# Nanobody substitutions against Mini-ribonuclease 3

Target, Mini-ribonuclease 3: MEEEGLLYAAPGKDPRLMQPLVLAYIGDAVYELMIRQYLIAQPNQRVHHLHQEATSYVSAKSQAKALDIWTPLLDEEELDIVRRGRNAKSGSAPRNTDIVIYRLATGFECLIGYLYCARRFGRLRELMDLILGKPLAGEASGAGPQHVAEPDPASDQPSEGD

Starting nanobody, numbered sequentially along the chain: QVQLQESGGGSVQPGGSLTLSCAASGYTSNTIGMGWFRQAPGKENEGVAAIVVLLGPTTYADSVKGRFTISRDNAKDTVYLRMNSLKPEDTAIYYCASLNIIPGERKYRYYWGQGTQVTVSS

The two are predicted to dock like this:
């Protein structure tokens, strides 16, 4: 497989075999990059505002909430990656952070690192769009109140493997 | 299933104000965000404003920025759309929408209210 699509260097190892804390290490940076890209697309680009907002999104508490939102949408592989990140031993939690929250945030970052290293950028975008509200920002244009039966499973699934 | 009930629509002169509300009930535990869409006669449905559960950021259509404000009462599963400086082009049926994760299906869906008419005319 070609190594194209990663910004700088490929990890040199199958992402499924990478240690969870290494995946969380890169996932931390990837998540912050995506959040900063989101924020600079917003009207208020004053630097202190950007910093305050980014800090809120990347906090362990916010990451744990974002993971809670994602969890019902994750398949078995993704859930396994999250569990490995949550269970990885890293010593003690950082100061001012509940150990449970810290481990949830590590699982969150582990998943992001995994998806990035596995080049599943479409999946990353889908998950990020969900917690940043993109589907409510007009993507449902032309849709209205519908009493029609639930869509059949073949018509509306997010693309997998893209 | 989520059920949405809008209220607060009506008729107003240009420059006037209205506040719409939308109360959500049913299975609200997996709500990702809520928002308002509108459909004017002969036009496609248009996103107006949205608020996201994670940290509460809001988005607005360019045509309503500075005039409309969305807010959410977290305790009551209710969102509001305060509409100021109303213009005739704001005339439409306004629909509340809720974006929810469907447990067990690994999908999300939109739930819609029945709509409330806003008419701005002199």
């Amino acid at each position: 497989m070609e190594e194209e699509g990663l910004l700088y260097a490929a990890p040199g190892k199958d992402p499924r075999l990478m240690q969870p804390l290494v995946l969380a290490y890169i996932g931390d940076a990837v998540y912050e990059l995506m959040i900063r890209q989101y924020l600079i697309a917003q009207p208020n680009q004053r630097v202190h505002h950007l910093h305050q907002e980014a800090t809120s999104y990347v906090s362990a508490k916010s990451q744990a909430k974002a993971l809670d939102i994602w969890t019902p949408l994750l398949d078995e592989e993704e859930l396994d990656i999250v569990r490995r990140g949550r269970n990885a031993k890293s010593g003690s939690a950082p100061r001012n952070t509940d150990i449970v929250i810290y481990r949830l945030a590590t699982g969150f970052e582990c998943l992001i690192g995994y998806l990035y290293c596995a080049r599943r950028f479409g999946r990353l975008r889908e998950l990020m769009d969900l917690i940043l509200g993109k589907p409510l920002a007009g993507e449902a244009s032309g849709a209205g109140p519908q009493h029609v039966a639930e869509p059949d499973p073949a018509s509306d699934q997010p693309s997998e493997g893209d | 299933q989520v059920q949405l009930q809008e209220s607060g629509g009506g008729s107003v002169q240009p420059g006037g104000s209205l506040t719409l509300s939308c109360a959500a009930s049913g299975y609200t535990s997996n709500t990702i965000g809520m928002g308002w869409f509108r459909q004017a006669p002969g036009k496609e449905n248009e996103g107006v404003a949205a608020i996201v559960v994670l940290l509460g950021p809001t988005t607005y259509a360019d045509s309503v920025k500075g005039r409309f404000t969305i807010s959410r009462d977290n305790a009551k599963d209710t969102v509001y759309l305060r509409m100021n400086s109303l213009k005739p082009e704001d005339t439409a049926i306004y629909y509340c929408a809720s974006l929810n994760i469907i447990p067990g299906e690994r999908k999300y869906r939109y739930y819609w209210g029945q709509g409330t008419q806003v008419t701005v005319s002199s």

All structures and binding effects described here are computed, not observed experimentally.

## 1. CDR3 position 106

The predicted affinity for R to F at position 106 is compromised. R106 lies against target L73 and D75, whereas the phenyl ring keeps L73 but exchanges D75 for L74. A positive side chain may suit the neighborhood of the acidic D75, although no salt bridge is modelled.

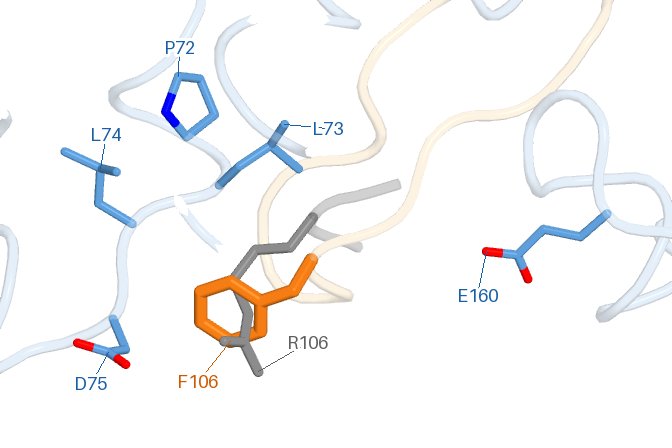
R to F at position 106 near target L73, L74 and D75, with the old side chain gray, the new one orange and target residues blue. Each close-up shows one of several predicted models, with close polar atoms joined by dashes; some don't hold up in repeat predictions, and the text doesn't count them.

## 2. CDR3 positions 106 and 107

The binder carrying R to M at position 106 and K to V at position 107 is predicted to underperform the current lead, still the starting design. M106 retains target L73 and D75, and residue 107 only grazes L73 in either form, but the pose moves. Two positive charges disappear together, so neither substitution can be blamed alone.

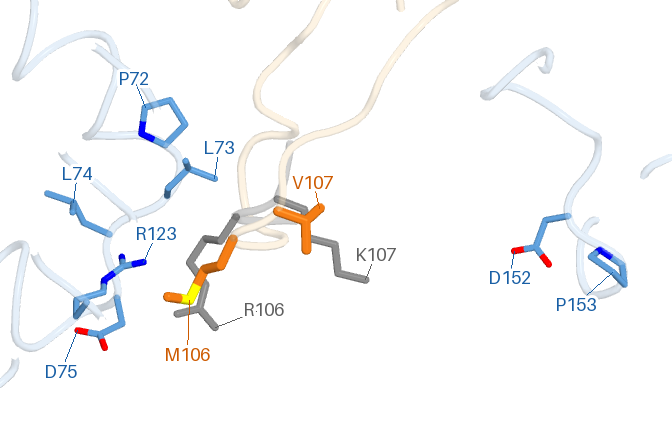
R to M at position 106 and K to V at position 107, near target L73 and D75.

## 3. CDR3 position 99

Here L to P at position 99 lowers predicted binding. Leucine contacts target P135 and L136, while proline reaches only L136. Its shorter reach and constrained backbone probably fit this nonpolar loop less well.

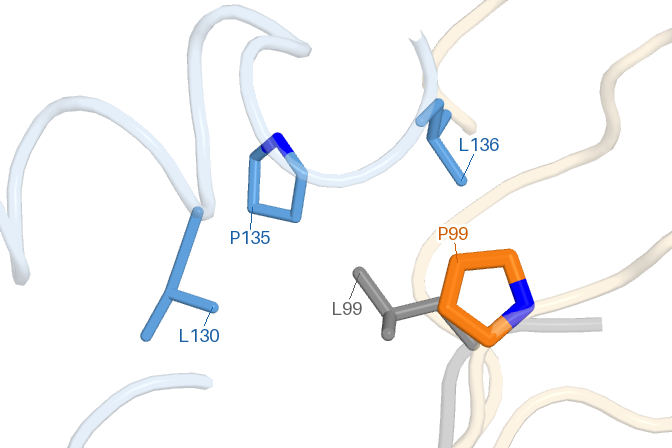
L to P at position 99, with target L130, P135 and L136.

## 4. CDR3 position 106

Relative to the current lead, R to L at position 106 is expected to bind worse. Leucine preserves contact with target L73 and D75, but the binder shifts, separating its Y110 from target P135 and its W112 from target A143. Touching the same residues seems insufficient without arginine's charge or shape.

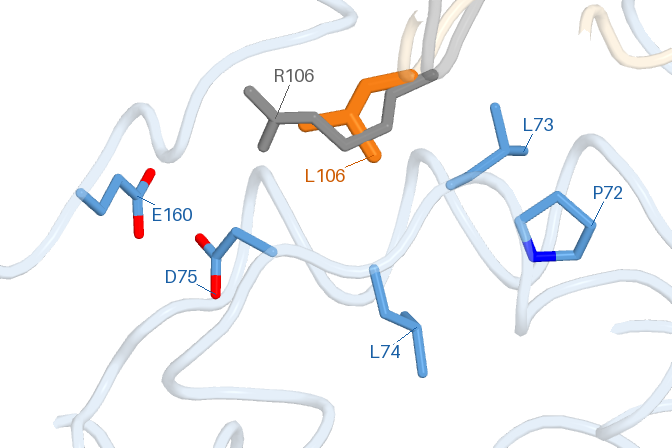
R to L at position 106, with target L73, L74 and D75.

## 5. CDR3 position 108

The substitution Y to N at position 108 falls behind the current lead in predicted binding. Tyrosine spans target L130 and P135, whereas asparagine merely brushes L130. The pose changes and binder Y110 also loses packing against P135, suggesting that this hydrophobic patch needs a larger, less polar partner.

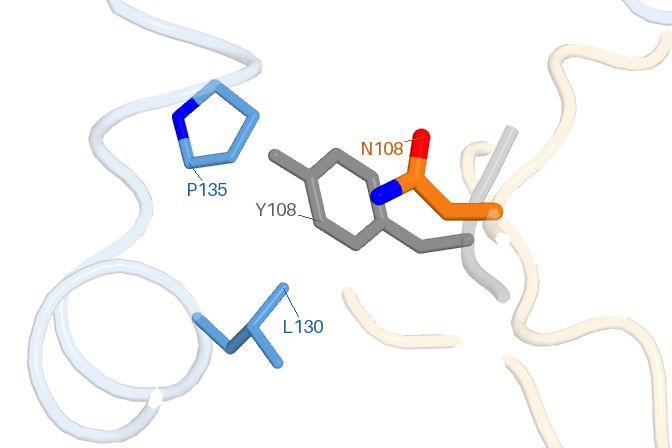
Y to N at position 108, with target L130 and P135.

## 6. CDR3 position 101

The predicted affinity for I to V at position 101 is essentially unaltered. Valine gives up target I69 but holds P72 and L73, which apparently suffice for a small branched hydrophobe. The current lead keeps I101.

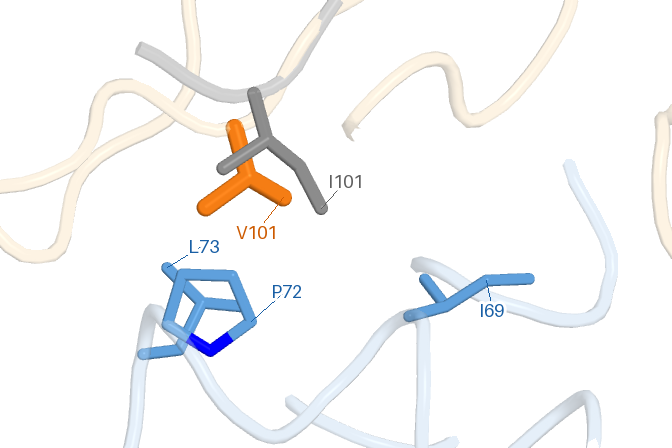
I to V at position 101, with target I69, P72 and L73.

## 7. CDR1 position 34 and CDR3 position 106

The binder carrying M to I at position 34 and R to V at position 106 is predicted to underperform the current lead by a wide margin. Beforehand, M34 grazes target L136 and R106 meets L73 and D75. The variant cannot be placed reliably on the target, so its contacts are unknown and the two effects cannot be separated.

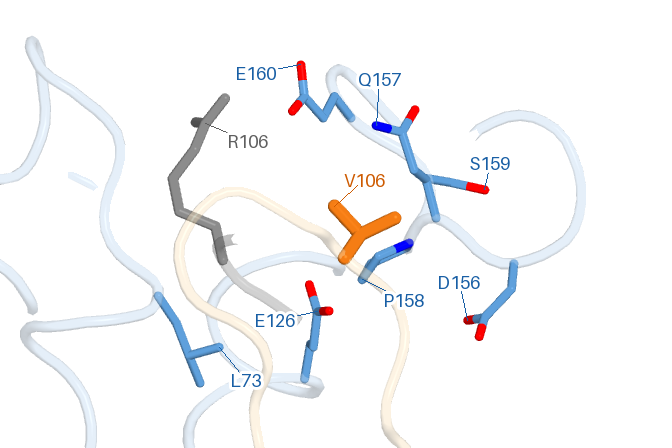
R to V at position 106, overlaid on the earlier design's pose, with target L73, E126 and S159.

## 8. CDR2 position 54

Here L to V at position 54 keeps predicted binding about steady. Valine retains target K65 and loses I131. The binder resettles, with its L55 moving from target S56 and Y57 to S62 and K65, and its I32 gaining target I69. These exchanges may cancel out, and the current lead is unchanged.

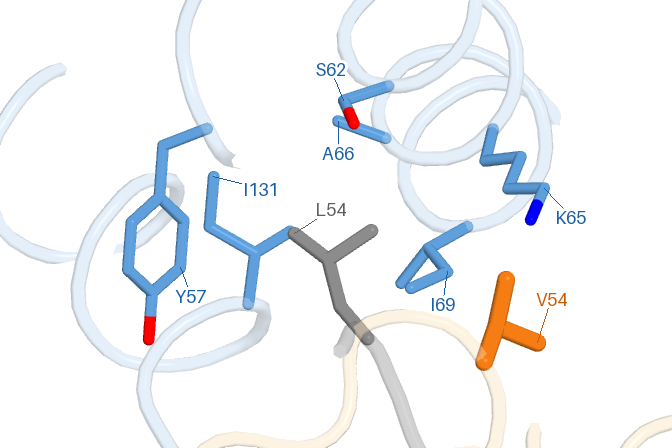
L to V at position 54, with target K65, I69 and I131.

## 9. CDR3 position 101

Relative to the current lead, I to R at position 101 is expected to bind worse. Arginine forms a salt bridge with target D68 and keeps P72, but leaves I69 and L73 as the pose moves. Since valine tolerates losing I69, the cost more plausibly comes from losing L73 or placing a charge at a nonpolar site.

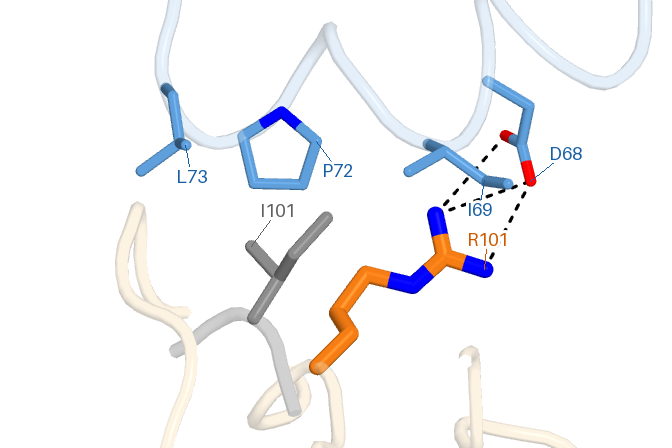
I to R at position 101, with target D68, I69, P72 and L73.

## 10. CDR1 position 32

The substitution I to T at position 32 trails the current lead in predicted binding. Isoleucine rests against target L130, while threonine only skims L130 and I69. A smaller, hydroxyl-bearing side chain probably covers these hydrophobes poorly, and new CDR2 contacts with target I69 and I131 do not compensate.

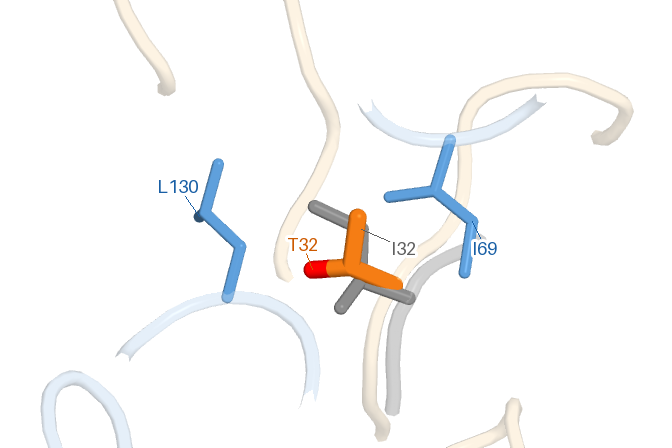
I to T at position 32, with target I69 and L130.

## 11. CDR3 position 109

The predicted affinity for R to E at position 109 is about the same. Neither side chain makes a persistent target contact, which likely explains why charge reversal is tolerated. The starting design remains the current lead.

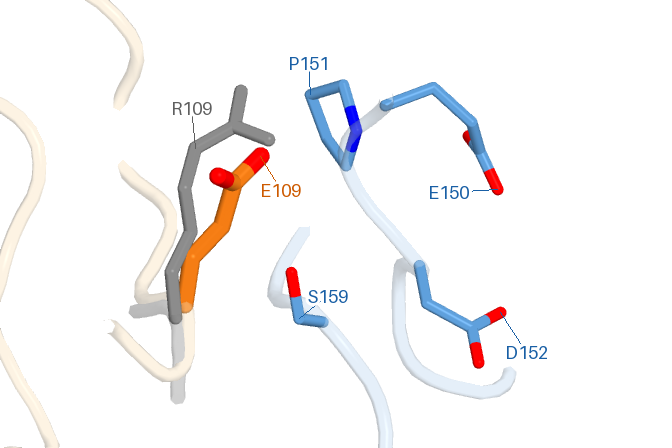
R to E at position 109, with target E150, P151 and D152.

## 12. CDR2 position 50 and CDR3 position 111

The binder carrying A to G at position 50 and Y to G at position 111 is predicted to outperform the current lead, and replaces it. Packing between residue 50 and target L136 fades to a light touch, while residue 111 has no lasting contact in either form. The binder repositions: I32 and L54 gain target I69, and L55 gains target K65, as CDR2 contacts with S56, I131 and L132 lapse. A better overall seating may be responsible, but this trial cannot credit either glycine individually.

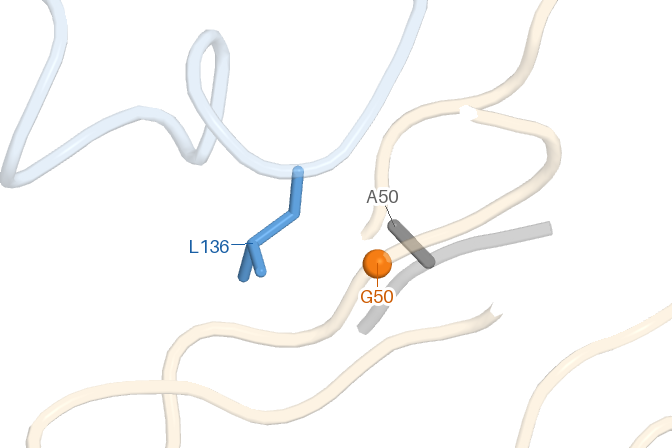
A to G at position 50, with target L136.

## 13. CDR2 position 50

Here G to A at position 50, with G111 retained, lowers predicted binding. The restored methyl group presses against target L136 again, but binder T59 loses target G133 and binder W112 loses its hydrogen bond to the backbone of target G144. This reversal isolates a benefit of G50, perhaps because it leaves room for L136 and lets the surrounding loop settle. The current lead keeps both glycines.

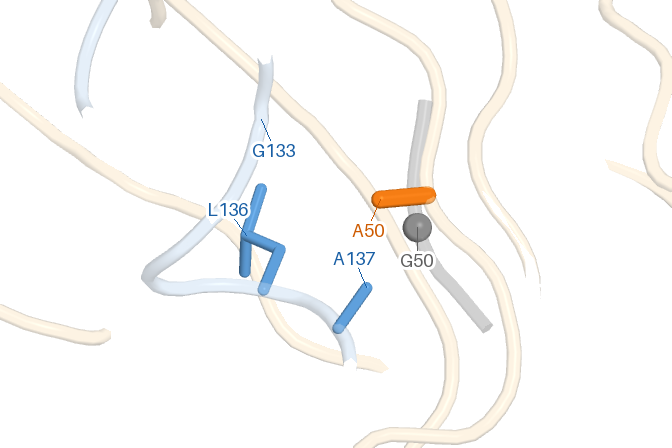
G to A at position 50, with target G133, L136 and A137.

## 14. CDR2 position 54

Relative to the current lead, L to K at position 54 is expected to bind better. Leucine contacts target K65 and I69; lysine keeps I69 and forms a salt bridge with D68. Unlike R101, it reaches D68 while leaving the packing on target L73 intact, which may explain the different result. K54 joins the current lead.

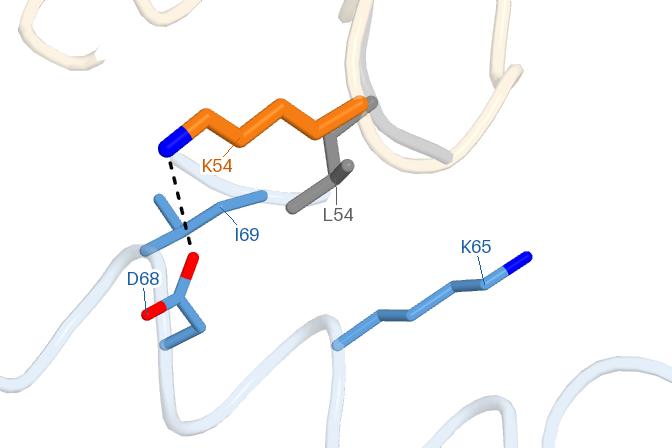
L to K at position 54, with target K65, D68 and I69.

## 15. CDR1 position 35

The substitution G to L at position 35 falls far behind the current lead in predicted binding. Leucine packs against target L136, which glycine only grazes, but binder F37 loses L136 and binder Y110 loses packing with target P135. The added bulk probably crowds the space that receives this loop.

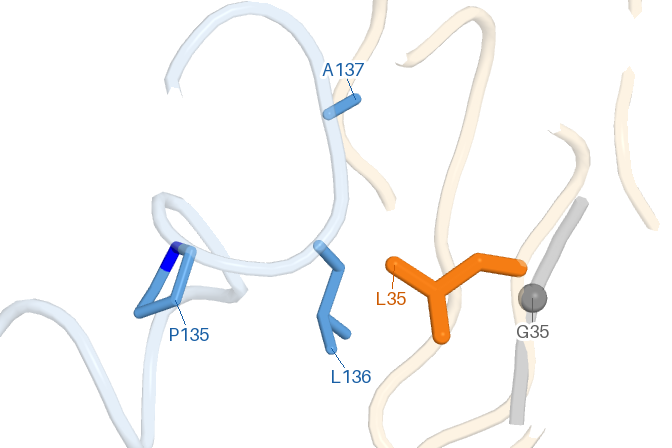
G to L at position 35, with target P135, L136 and A137.

## 16. CDR2 position 57

The predicted affinity for P to F at position 57 is improved. Both binder residues contact target Y57, but phenylalanine offers a broader, aromatic face that may pair better with the tyrosine ring. Binder L55 also gains target A66, while binder Y108 loses target P135. F57 is carried into the current lead.

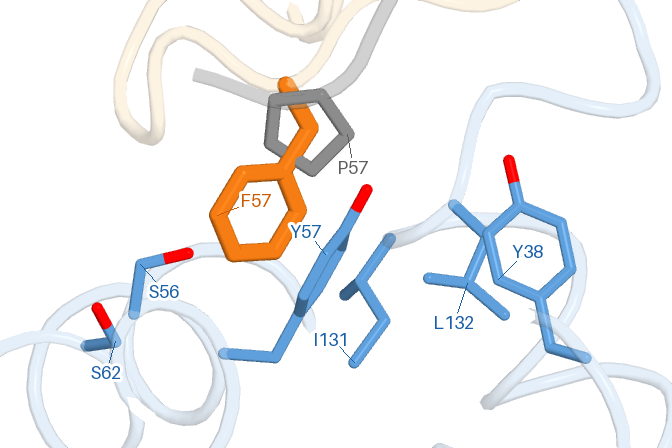
P to F at position 57, with target S56, Y57 and I131.

## 17. CDR3 position 109

The binder carrying R to T at position 109 is predicted to roughly match the current lead. Arginine only brushes target P151 and threonine has no stable contact, so this position again appears peripheral. R109 stays.

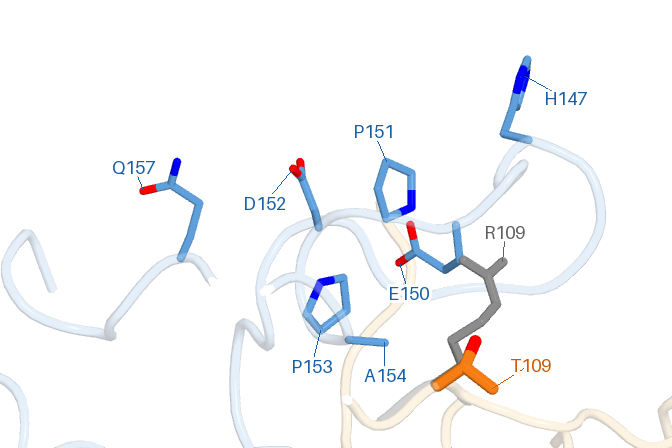
R to T at position 109, with target E150, P151 and D152.

## Final design and target preferences

The best design overall carries A to G at position 50, L to K at position 54, P to F at position 57 and Y to G at position 111. It is predicted to bind far better than the starting nanobody, with a confidently modelled interface.

Final sequence: QVQLQESGGGSVQPGGSLTLSCAASGYTSNTIGMGWFRQAPGKENEGVAGIVVKLGFTTYADSVKGRFTISRDNAKDTVYLRMNSLKPEDTAIYYCASLNIIPGERKYRYGWGQGTQVTVSS

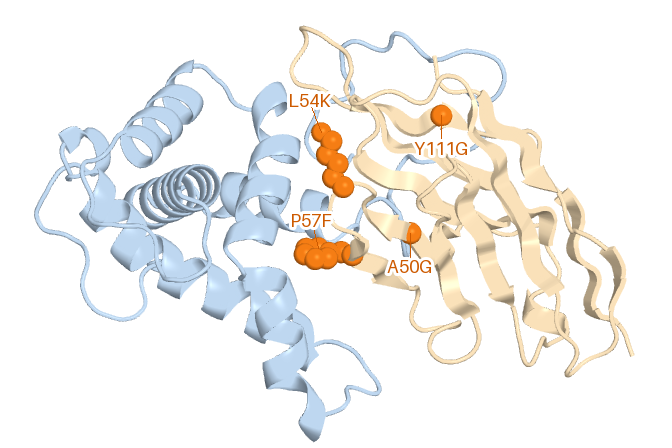
The final complex, with the target pale blue, the binder pale orange and side chains that differ from the start as orange spheres.

Along the target's helices, the predictions favor nonpolar coverage: binder I32 on I69 and L130, Y108 on L130, and isoleucine or valine at 101 on P72 and L73. Binder L55 also lies across target S62, K65, A66, I69 and I131. An aromatic residue at 57 is preferred opposite target Y57, lysine at 54 opposite D68, and arginine at 106 beside L73 and D75.

The target loop from P135 to P145 is held in the model by binder F37, Y95, L99, Y110 and W112, the last two hydrogen bonding to its backbone. Here the predictions favor leucine at 99 and glycine at 35 and 50, apparently to leave space for target L136. Position 109 tolerates either charge or none, and the contribution of G111 remains unresolved.

The predictions disfavor added bulk at 35 or 50, small polar residues at 32 or 108, proline at 99, hydrophobic replacements at 106, and a salt bridge from 101 made at the expense of nonpolar packing.